# Changes to a nanobody modelled against an NADPH-dependent F420 reductase

The target was an NADPH-dependent F420 reductase from Methanofollis.

Target sequence: MKVGIIGGTGGIGQGMALRLSQNHTVYIGSRKEEKAQAACEMCGYALKVLGLPFDLNPTTNQGVVDESEIVVFSIPAENLERTIDSLTGLEGKTIVSLMNPMVRTDYFKYNPPEDGSAALKLQKLLPDSKIVAAFNNIPAGKWQKLSEPLDYSVCVCSDDEDAKEKVIELVNTISELEAVNAGPLAVSPYIEAITPLVINIARFSKKRDVGVYFK

Starting nanobody, numbered sequentially along the chain: QVQLQESGGGLVQAGDSLRLSCAASGRTFSKYAMGWFRQAPGKEREFVAGINSNSRRTHYADFVKGRFTISRDNVKNTVYLQMNSLKPEDTAVYYCAAVRLGDDDDDDGLPVYWGQGTQVTVSS

Computed backbone of the complex, before any changes:
């Protein structure tokens, strides 16, 4: 599959690129193409040291939209509208939302927009796009830990059945990950809320890399 | 973060052998996959050899053709490149590389750490 990552030069974006590029054509997007080039070069060197195959392609965020079957938004939620406004060709695209709106007080609180979740807000902003919530609950630090197992469940939900199945297939190509169909996009608040819960568990139980696995 | 220092480079004749060493310090060496890259003047840096953190898996570029062997000593925190049957086209700066495969304390997200390089020159 052709998978592109909007804002793909960050830690999670590079970690996803390291894992997905082993079995897919991956595009790393950035506002500045030179940053995407540096990220692809660094990820490529790491994968070569590990003796792993890869297909990494630096481009702009618009290049990601133009080239990709699946577009992953790996950007802060506060930049979402500005990013959407800067892009063309999002109609009909399968777009992955991994956003977890939350605020920190004495503990982490789920903080959804009025629409009910970040994914539901994204679907409202892009009514002609196929929004899929996925990858929300993998601990950020685990993405780049290629020598450790990534044995978590990935809840996948969407109102578009074909887009949901495509993302489920994508998840299941990552070693040790298991996609679970969580139903319609209306379920996304539950998925997004898991992340502040597991962060609180890690903090108050003094654990690392807390995630979920459904048996 | 890991700090890397290469040694063992030099000038040799075609057909000779050299052993490169890369000493690692700073962080737990056993959590790193290690590799060697090389860069000749006017060329891109190219992969030579890699060894996974558990010392059981090695990987080599096709041009190596069995002439080089990568190994590691997790007690001495050192990775080695034994280079045999050297050819003039092996002339390059050789860089040690470390791939840190996860630590929640490191927020840089940098996938590869590099040494300073050591020059290998093979004359005809």
């Amino acid at each position: 599959m052709k998978v592109g990552i909007i804002g793909g030069t960050g830690g999670i974006g590079q970690g996803m690129a390291l894992r997905l590029s082993q079995n897919h054509t991956v595009y790393i997007g950035s506002r500045k193409e030179e940053k995407a080039q540096a990220a692809c070069e660094m990820c490529g060197y790491a994968l070569k040291v590990l003796g792993l195959p890869f297909d990494l392609n630096p481009t702009t965020n618009q290049g990601v939209v133009d080239e990709s079957e699946i577009v992953v938004f790996s950007i802060p939620a506060e930049n979402l509208e500005r990013t959407i406004d800067s892009l063309t060709g999002l109609e009909g695209k399968t777009i992955v939302s991994l956003m977890n709106p939350m605020v920190r007080t004495d503990y982490f609180k789920y903080n959804p927009p009025e629409d009910g979740s970040a994914a539901l807000k994204l679907q409202k902003l892009l009514p002609d796009s196929k929004i899929v919530a996925a990858f929300n609950n993998i601990p950020a630090g685990k993405w780049q830990k290629l020598s450790e197992p990534l044995d978590y469940s990935v809840c996948v939900c969407s109102d578009d059945e074909d887009a949901k199945e495509k993302v489920i297939e994508l998840v299941n190509t990552i070693s040790e990950l298991e996609a679970v169909n969580a139903g319609p996009l209306a379920v996304s608040p539950y998925i997004e809320a898991i992340t502040p819960l597991v962060i609180n568990i890690a903090r108050f139980s003094k654990k690392r890399d807390v995630g979920v696995y459904f048996k | 973060q890991v700090q890397l220092q290469e040694s063992g480079g030099g000038l040799v004749q075609a057909g000779d052998s050299l052993r490169l060493s890369c000493a690692a310090s700073g962080r737990t060496f056993s959590k790193y996959a290690m590799g060697w890259f090389r860069q000749a003047p006017g060329k891109e840096r190219e992969f030579v050899a890699g060894i996974n953190s558990n010392s059981r898996r090695t990987h080599y570029a096709d041009f190596v053709k069995g002439r080089f062997t990568i190994s590691r000593d997790n007690v001495k925190n050192t990775v080695y490149l034994q280079m045999n049957s050297l050819k003039p086209e092996d002339t390059a700066v050789y860089y040690c590389a470390a791939v840190r495969l996860g630590d929640d304390d490191d927020d840089d997200g940098l996938p590869v750490y590099w040494g300073q390089g050591t020059q290998v020159t093979v004359s005809s």

All structures and binding outcomes below were computed, and none was measured.

## Design 1: p.Ala33Pro and p.Gly109Arg

In the nanobody, Ala33 of CDR1 grazed the target's Val49 and Leu50, while Gly109 of CDR3 grazed its Gln144. Replacing them with proline and arginine increased predicted affinity, and the result became the parent sequence for further changes.

Pro33 rested against target Leu50 and Arg109 brushed target Gln14, although binder Leu101 lost its contact with target Ser147. A proline ring suits a leucine neighbor, but neither change was tested alone, so the credit could not be assigned.

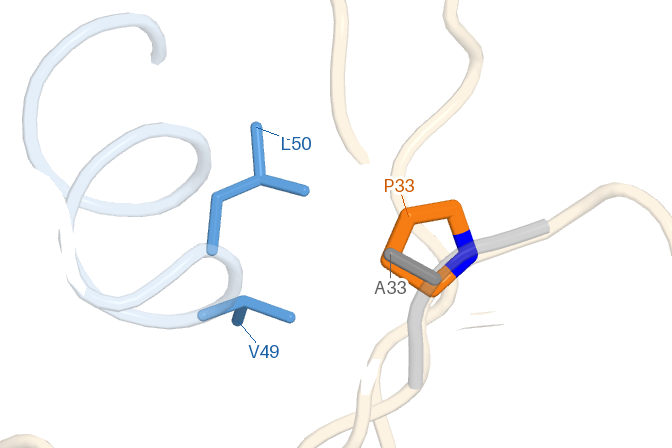
The p.Ala33Pro change near target Val49 and Leu50, with the old side chain gray, the new one orange and target residues blue. Throughout, dashed lines are the polar contacts of just the one model drawn; a bond that most other predictions lack is treated as absent in the text.

## Design 2: p.Gly102Tyr

Gly102 of CDR3 lay lightly against the target's Gly141, Gln144 and Lys145. Tyrosine here was computed to be unfavorable, and glycine stayed.

Tyr102 leaned on target Lys145, and binder Pro111 reached target Cys43. These contacts did not explain the decline; perhaps the loop needed glycine's small size or backbone freedom.

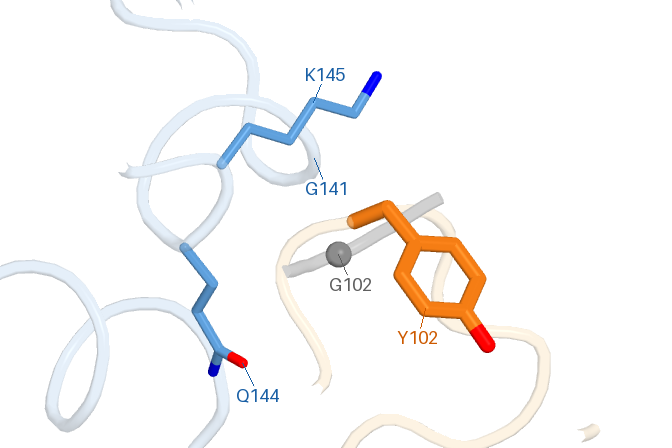
The p.Gly102Tyr change with target Gly141, Gln144 and Lys145.

## Design 3: p.Gly102Asn and p.Leu110Phe

Gly102, beside the target's Gly141, Gln144 and Lys145, became asparagine, while CDR3's Leu110, which rested on target Met42, became phenylalanine. Predicted affinity decreased sharply, and both changes were dropped.

Asn102 met target Lys145, and Phe110 spread over target Ala38, Ala39 and Met42. Meanwhile, His59 of CDR2 lost its hydrogen bonds to the target backbone at Val49 and Gly51. Either larger side chain may have disturbed the fit.

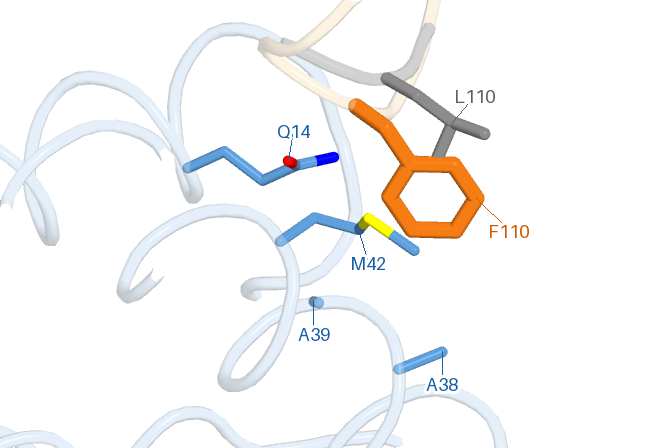
The p.Leu110Phe change with target Gln14, Ala38, Ala39 and Met42.

## Design 4: p.Pro111Leu

Pro111 of CDR3 sat against the target's Met42 and Ala46. The leucine variant ranked higher and became the parent sequence.

Leu111 itself only skimmed Met42. However, binder Leu110 gained target Cys43, the backbone of binder Asp108 hydrogen-bonded to target Gln144, and binder His59 traded its bonds at target Val49 and Gly51 for one to the Leu50 backbone. Proline restricts backbone geometry, so removing it probably let neighboring residues settle.

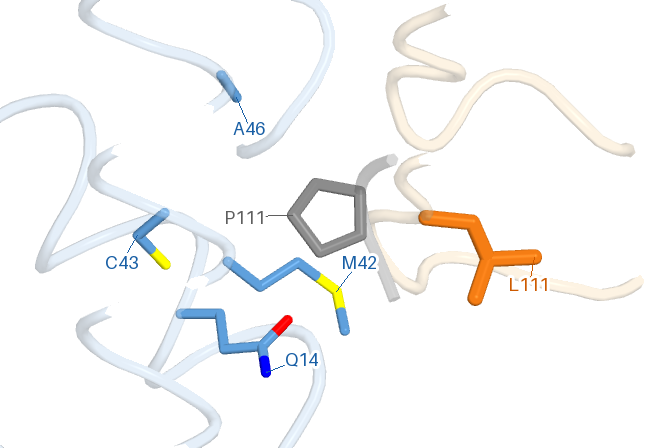
The p.Pro111Leu change with target Gln14, Met42, Cys43 and Ala46.

## Design 5: p.Gly50Tyr and p.Val99Tyr

The binder's Gly50, in CDR2, just reached target Val49, and its Val99, in CDR3, pressed against target Ala46 and Val49. With tyrosine at both positions, the design scored far below the parent sequence and was discarded.

No reliable binding arrangement emerged, so new contacts could not be read. The rings may have crowded the space around Val49, though either alone could have been responsible.

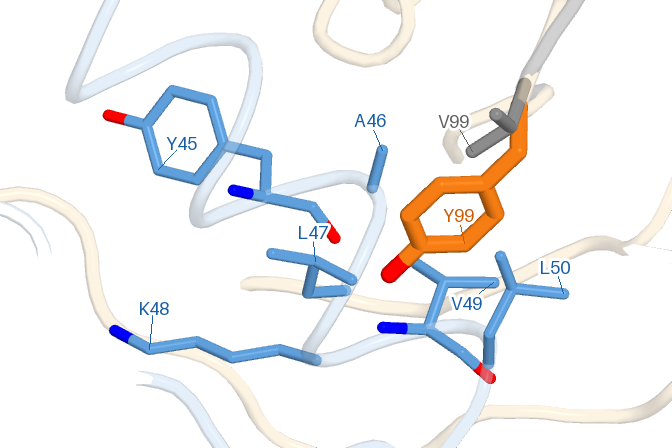
The p.Val99Tyr variant laid onto the earlier design's pose, with target Tyr45 through Leu50.

## Design 6: p.Leu110Arg

Binder Leu110 now contacted the target's Met42, Cys43 and Ala46, and its backbone hydrogen-bonded to target Gln144. Arginine was expected to reduce affinity and was not kept.

Arg110 made no lasting contact. Binder Leu111 moved onto target Leu18 and Met42, but binder Asp108 lost its bond to Gln144, and binder Asp105 lost a salt bridge with target Arg208. A long, charged side chain was probably a poor match for this nonpolar patch.

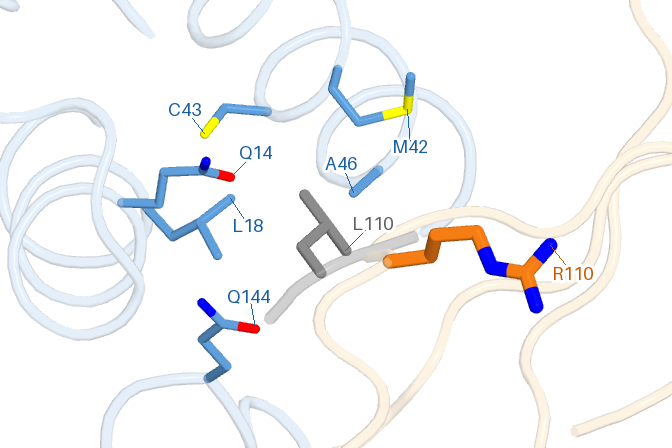
The p.Leu110Arg change with target Gln14, Leu18, Met42, Cys43, Ala46 and Gln144.

## Design 7: p.Leu101Trp

Leu101 of CDR3 made glancing contact with the target's Leu50, Gln144 and Leu146. Tryptophan left predicted affinity about level, so leucine remained.

Trp101 lay firmly against those residues and also target Ala46 and Lys145, while the salt bridge from binder Asp105 to target Arg208 disappeared. There was apparently room for a large ring, but broader contact brought no net benefit.

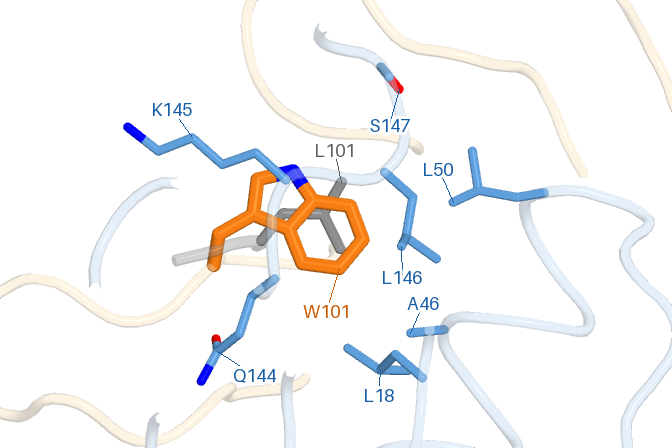
The p.Leu101Trp change with target Ala46, Leu50 and Gln144 through Ser147.

## Design 8: p.Asp103Asn and p.Arg109Thr

In CDR3, Asp103 rested on target Lys145, and Arg109 brushed target Gly11 and Gln144. Asparagine and threonine, respectively, ranked about even with the parent sequence, which was retained.

Asn103 kept only a faint contact with Lys145, as did Thr109 with Gln144. Neither charge seemed essential, although opposing effects could have cancelled.

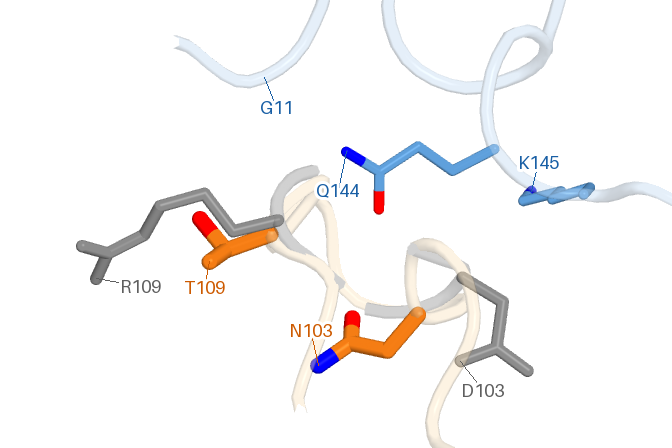
The p.Asp103Asn and p.Arg109Thr changes with target Gly11, Gln144 and Lys145.

## Design 9: p.Arg109Leu

Binder Arg109, loosely touching the target's Gly11 and Gln144, became leucine. The change was computed to be roughly neutral and was not adopted.

Leu109 settled against target Gly10. Tolerance of both charged and nonpolar side chains suggested a peripheral position.

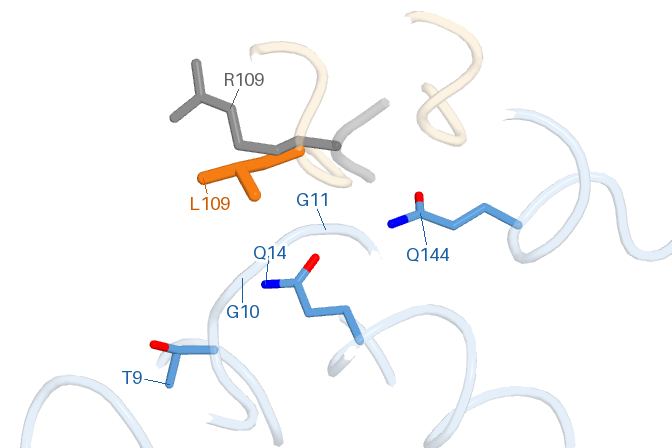
The p.Arg109Leu change with target Thr9, Gly10, Gly11, Gln14 and Gln144.

## Design 10: p.Met34Ala

Met34 of CDR1 had only marginal contact with target Val49. Shortening it to alanine hardly moved predicted affinity, and methionine stayed.

Ala34 kept that marginal contact, while framework Phe37 of the binder reached target Lys48. Position 34 typically points into the nanobody's core, which may explain its small influence on the interface.

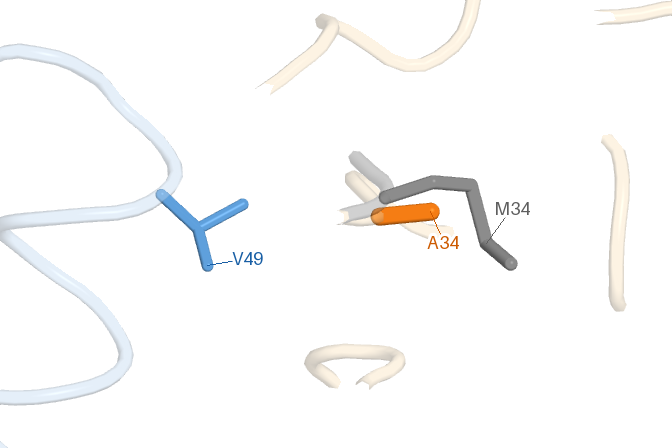
The p.Met34Ala change with target Val49.

## Design 11: p.Asp108Thr

Asp108 of CDR3 hydrogen-bonded to target Gln144 through its backbone. The threonine variant scored on a par with the parent sequence and was set aside.

Thr108 made the same bond, plausibly because a backbone interaction does not require a particular side chain.

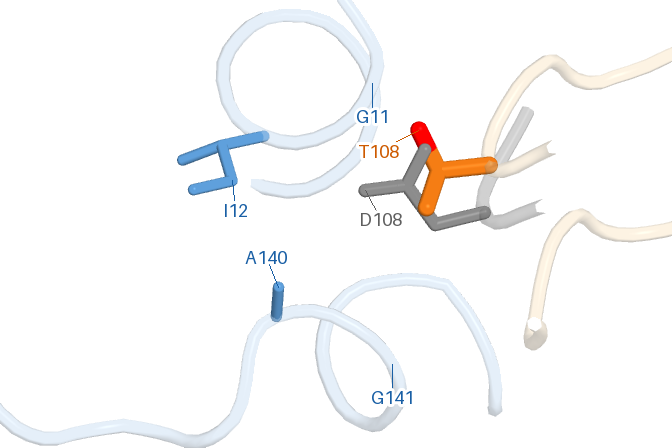
The p.Asp108Thr change with target Gly11, Ile12, Ala140 and Gly141.

## Design 12: p.Gly35Val and p.Leu110Val

Gly35 of CDR1 skimmed target Val49, while binder Leu110 covered target Met42, Cys43 and Ala46 and bonded to Gln144. Valine at both positions was computed to be strongly unfavorable, and the pair was rejected.

Val110 contacted target Gln14, Met42, Cys43 and Gln144, with a backbone hydrogen bond to Gln14. Val35 pressed on Val49, but binder Phe37 and Val99 lost that residue, and binder Pro33 lost target Leu50. Val35 may have wedged the surfaces apart, though this design alone could not separate the changes.

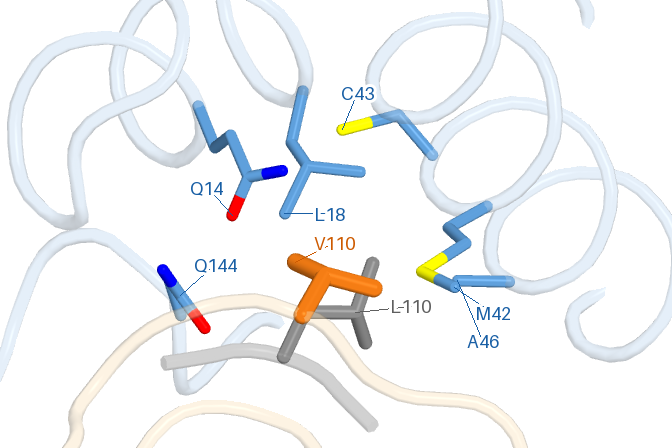
The p.Leu110Val change with target Gln14, Leu18, Met42, Cys43, Ala46 and Gln144.

## Design 13: p.Leu110Lys

Lysine replaced binder Leu110, which lay on the target's Met42, Cys43 and Ala46 and bonded to Gln144. This design ranked lower, leaving the parent sequence in place.

Lys110 found no stable partner, binder Leu111 shifted onto target Leu18, Met42 and Cys43, and binder Asp108 lost its bond to Gln144. As with arginine, the patch appeared to exclude a charge and take the neighboring leucine instead.

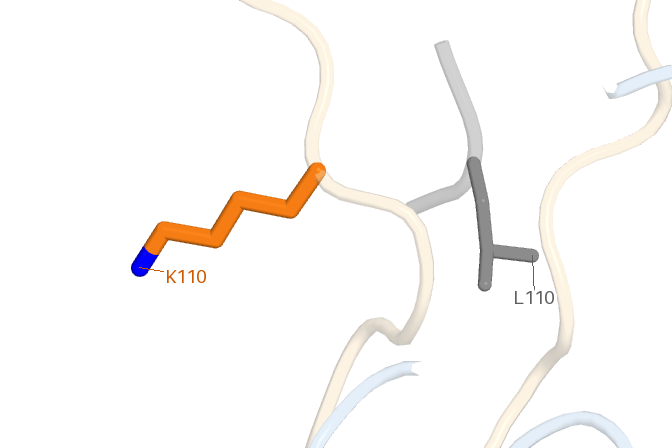
The p.Leu110Lys change, with the old binder laid onto the new pose and no target residue close enough to draw.

## Design 14: p.Arg109Asn

Asparagine replaced binder Arg109 at the fringe of target Gly11 and Gln144. Predicted affinity was essentially unchanged, and arginine was retained.

Asn109 hydrogen-bonded to the Gly11 backbone, while binder Asp105 lost its salt bridge with target Arg208. An exposed hydrogen bond competes with water and may have added little.

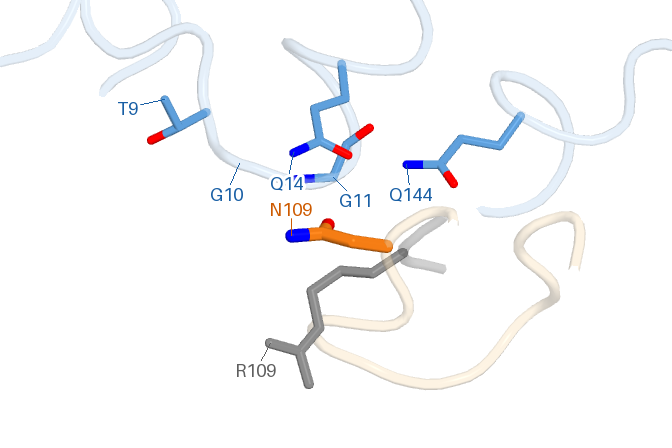
The p.Arg109Asn change with target Thr9, Gly10, Gly11, Gln14 and Gln144.

## Design 15: p.Arg109Lys

Binder Arg109, with its light hold on target Gly11 and Gln144, became lysine. The variant ranked alongside the parent sequence and was not carried forward.

Lys109 grazed target Gln14 and Gln144. Binder Asp104 gained a salt bridge with target Arg208, and the binder's Leu110 backbone bonded to Gln14, without evident benefit. Position 109 again looked permissive.

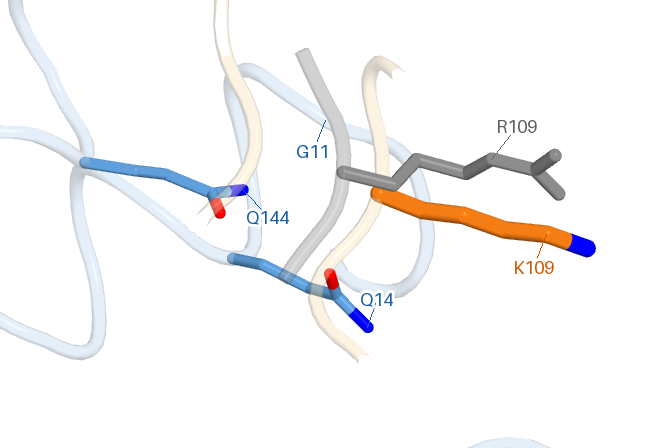
The p.Arg109Lys change with target Gly11, Gln14 and Gln144.

## Design 16: p.Leu110Val

Binder Leu110, on target Met42, Cys43 and Ala46 and backbone-bonded to Gln144, became valine, this time alone. The change was expected to enhance affinity and entered the parent sequence.

Val110 nestled among target Gln14, Leu18, Met42 and Cys43, and its backbone bonded to Gln14. Binder Asp108 gained target Gly11 and binder Val112 gained target Tyr45, although the salt bridge to target Arg208 was lost. The shorter nonpolar side chain probably let the loop sit closer. This result also implicated p.Gly35Val in the decline of design 12.

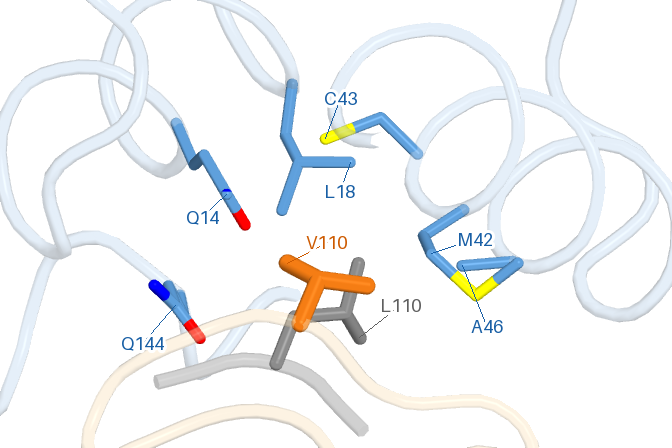
The p.Leu110Val change with target Gln14, Leu18, Met42, Cys43, Ala46 and Gln144.

## Design 17: p.Asp108Asn

Binder Asp108 now rested on target Gly11 as well as bonding to target Gln144. Asparagine scored about the same, so aspartate stayed.

Asn108 no longer lay against Gly11 but preserved the backbone bond. Like threonine, it suggested that the negative charge was dispensable.

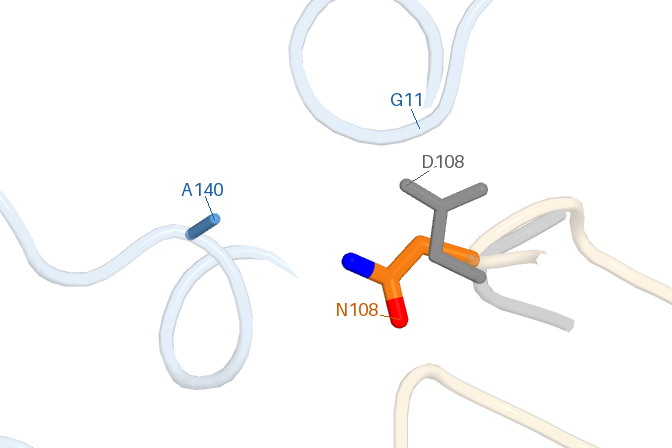
The p.Asp108Asn change with target Gly11 and Ala140.

## Design 18: p.Asn52Trp and p.Val110Tyr

Asn52 of CDR2 brushed target Leu50, while binder Val110 contacted target Gln14, Leu18, Met42 and Cys43. Tryptophan and tyrosine, respectively, decreased predicted affinity, and neither was kept.

The nanobody shifted on the target. Trp52 contacted target Leu50 and Ser147 and hydrogen-bonded to the Leu50 backbone, but Tyr110 only grazed Met42, and binder Gly102 and Asp108 lost their backbone bonds to target Gln144. Tyrosine may have been too large for valine's niche, though tryptophan could also have driven the shift.

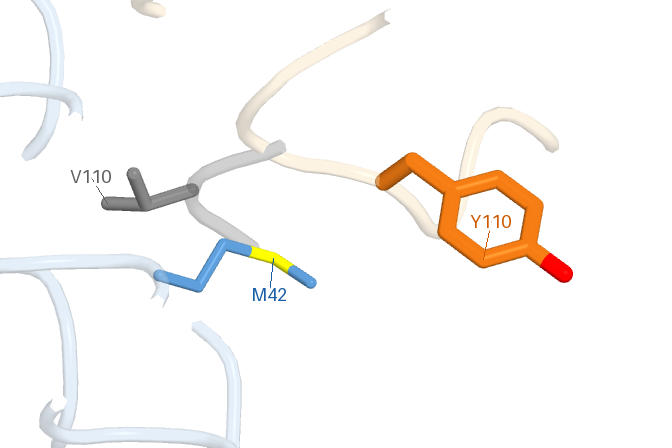
The p.Val110Tyr change near target Met42, with the old binder laid onto the new pose.

## The final sequence

Design 16 was the best overall, carrying p.Ala33Pro, p.Gly109Arg, p.Leu110Val and p.Pro111Leu. It ranked far higher than the starting nanobody, and its interface was predicted with confidence.

Final nanobody: QVQLQESGGGLVQAGDSLRLSCAASGRTFSKYPMGWFRQAPGKEREFVAGINSNSRRTHYADFVKGRFTISRDNVKNTVYLQMNSLKPEDTAVYYCAAVRLGDDDDDDRVLVYWGQGTQVTVSS

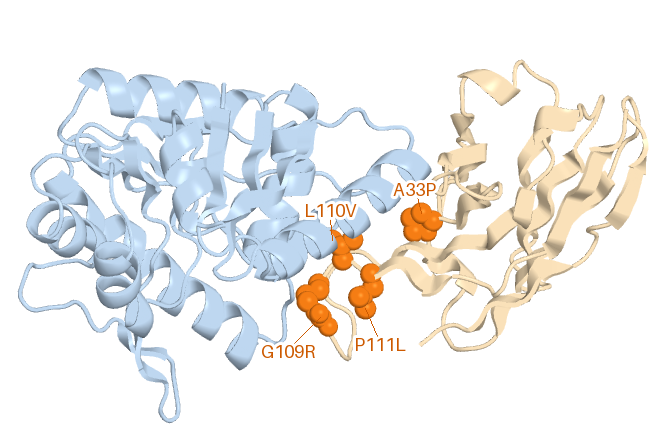
The final complex, with the target pale blue, the binder pale orange and side chains that differ from the start as orange spheres.

## What the predictions favor against this target

The predictions favored nonpolar cover along the target's helix from Met42 to Leu50. Binder Phe37, Phe47 and Val99 surrounded target Val49, binder Phe37, Val112 and Trp114 met target Tyr45, and binder Pro33 and His59 met target Leu50. The aromatic framework residues, His59 and Val112 were never varied, so their importance was inferred from contacts alone.

In CDR3, the models preferred a compact nonpolar side chain at 110, with valine fitting among target Gln14, Leu18, Met42 and Cys43, and leucine over proline at 111. Backbone hydrogen bonds ran from binder positions 102 and 108 to target Gln144 and from 110 to target Gln14. Binder positions 34, 101, 108 and 109 tolerated the substitutions tried.

The predictions argued against a positive charge at binder position 110, replacing Gly102, and adding bulk at Gly35. Aromatic rings at binder positions 50, 52, 99 and 110 also appeared only in lower-ranked designs, though always in paired changes. Extra contacts alone did not reliably raise predicted affinity.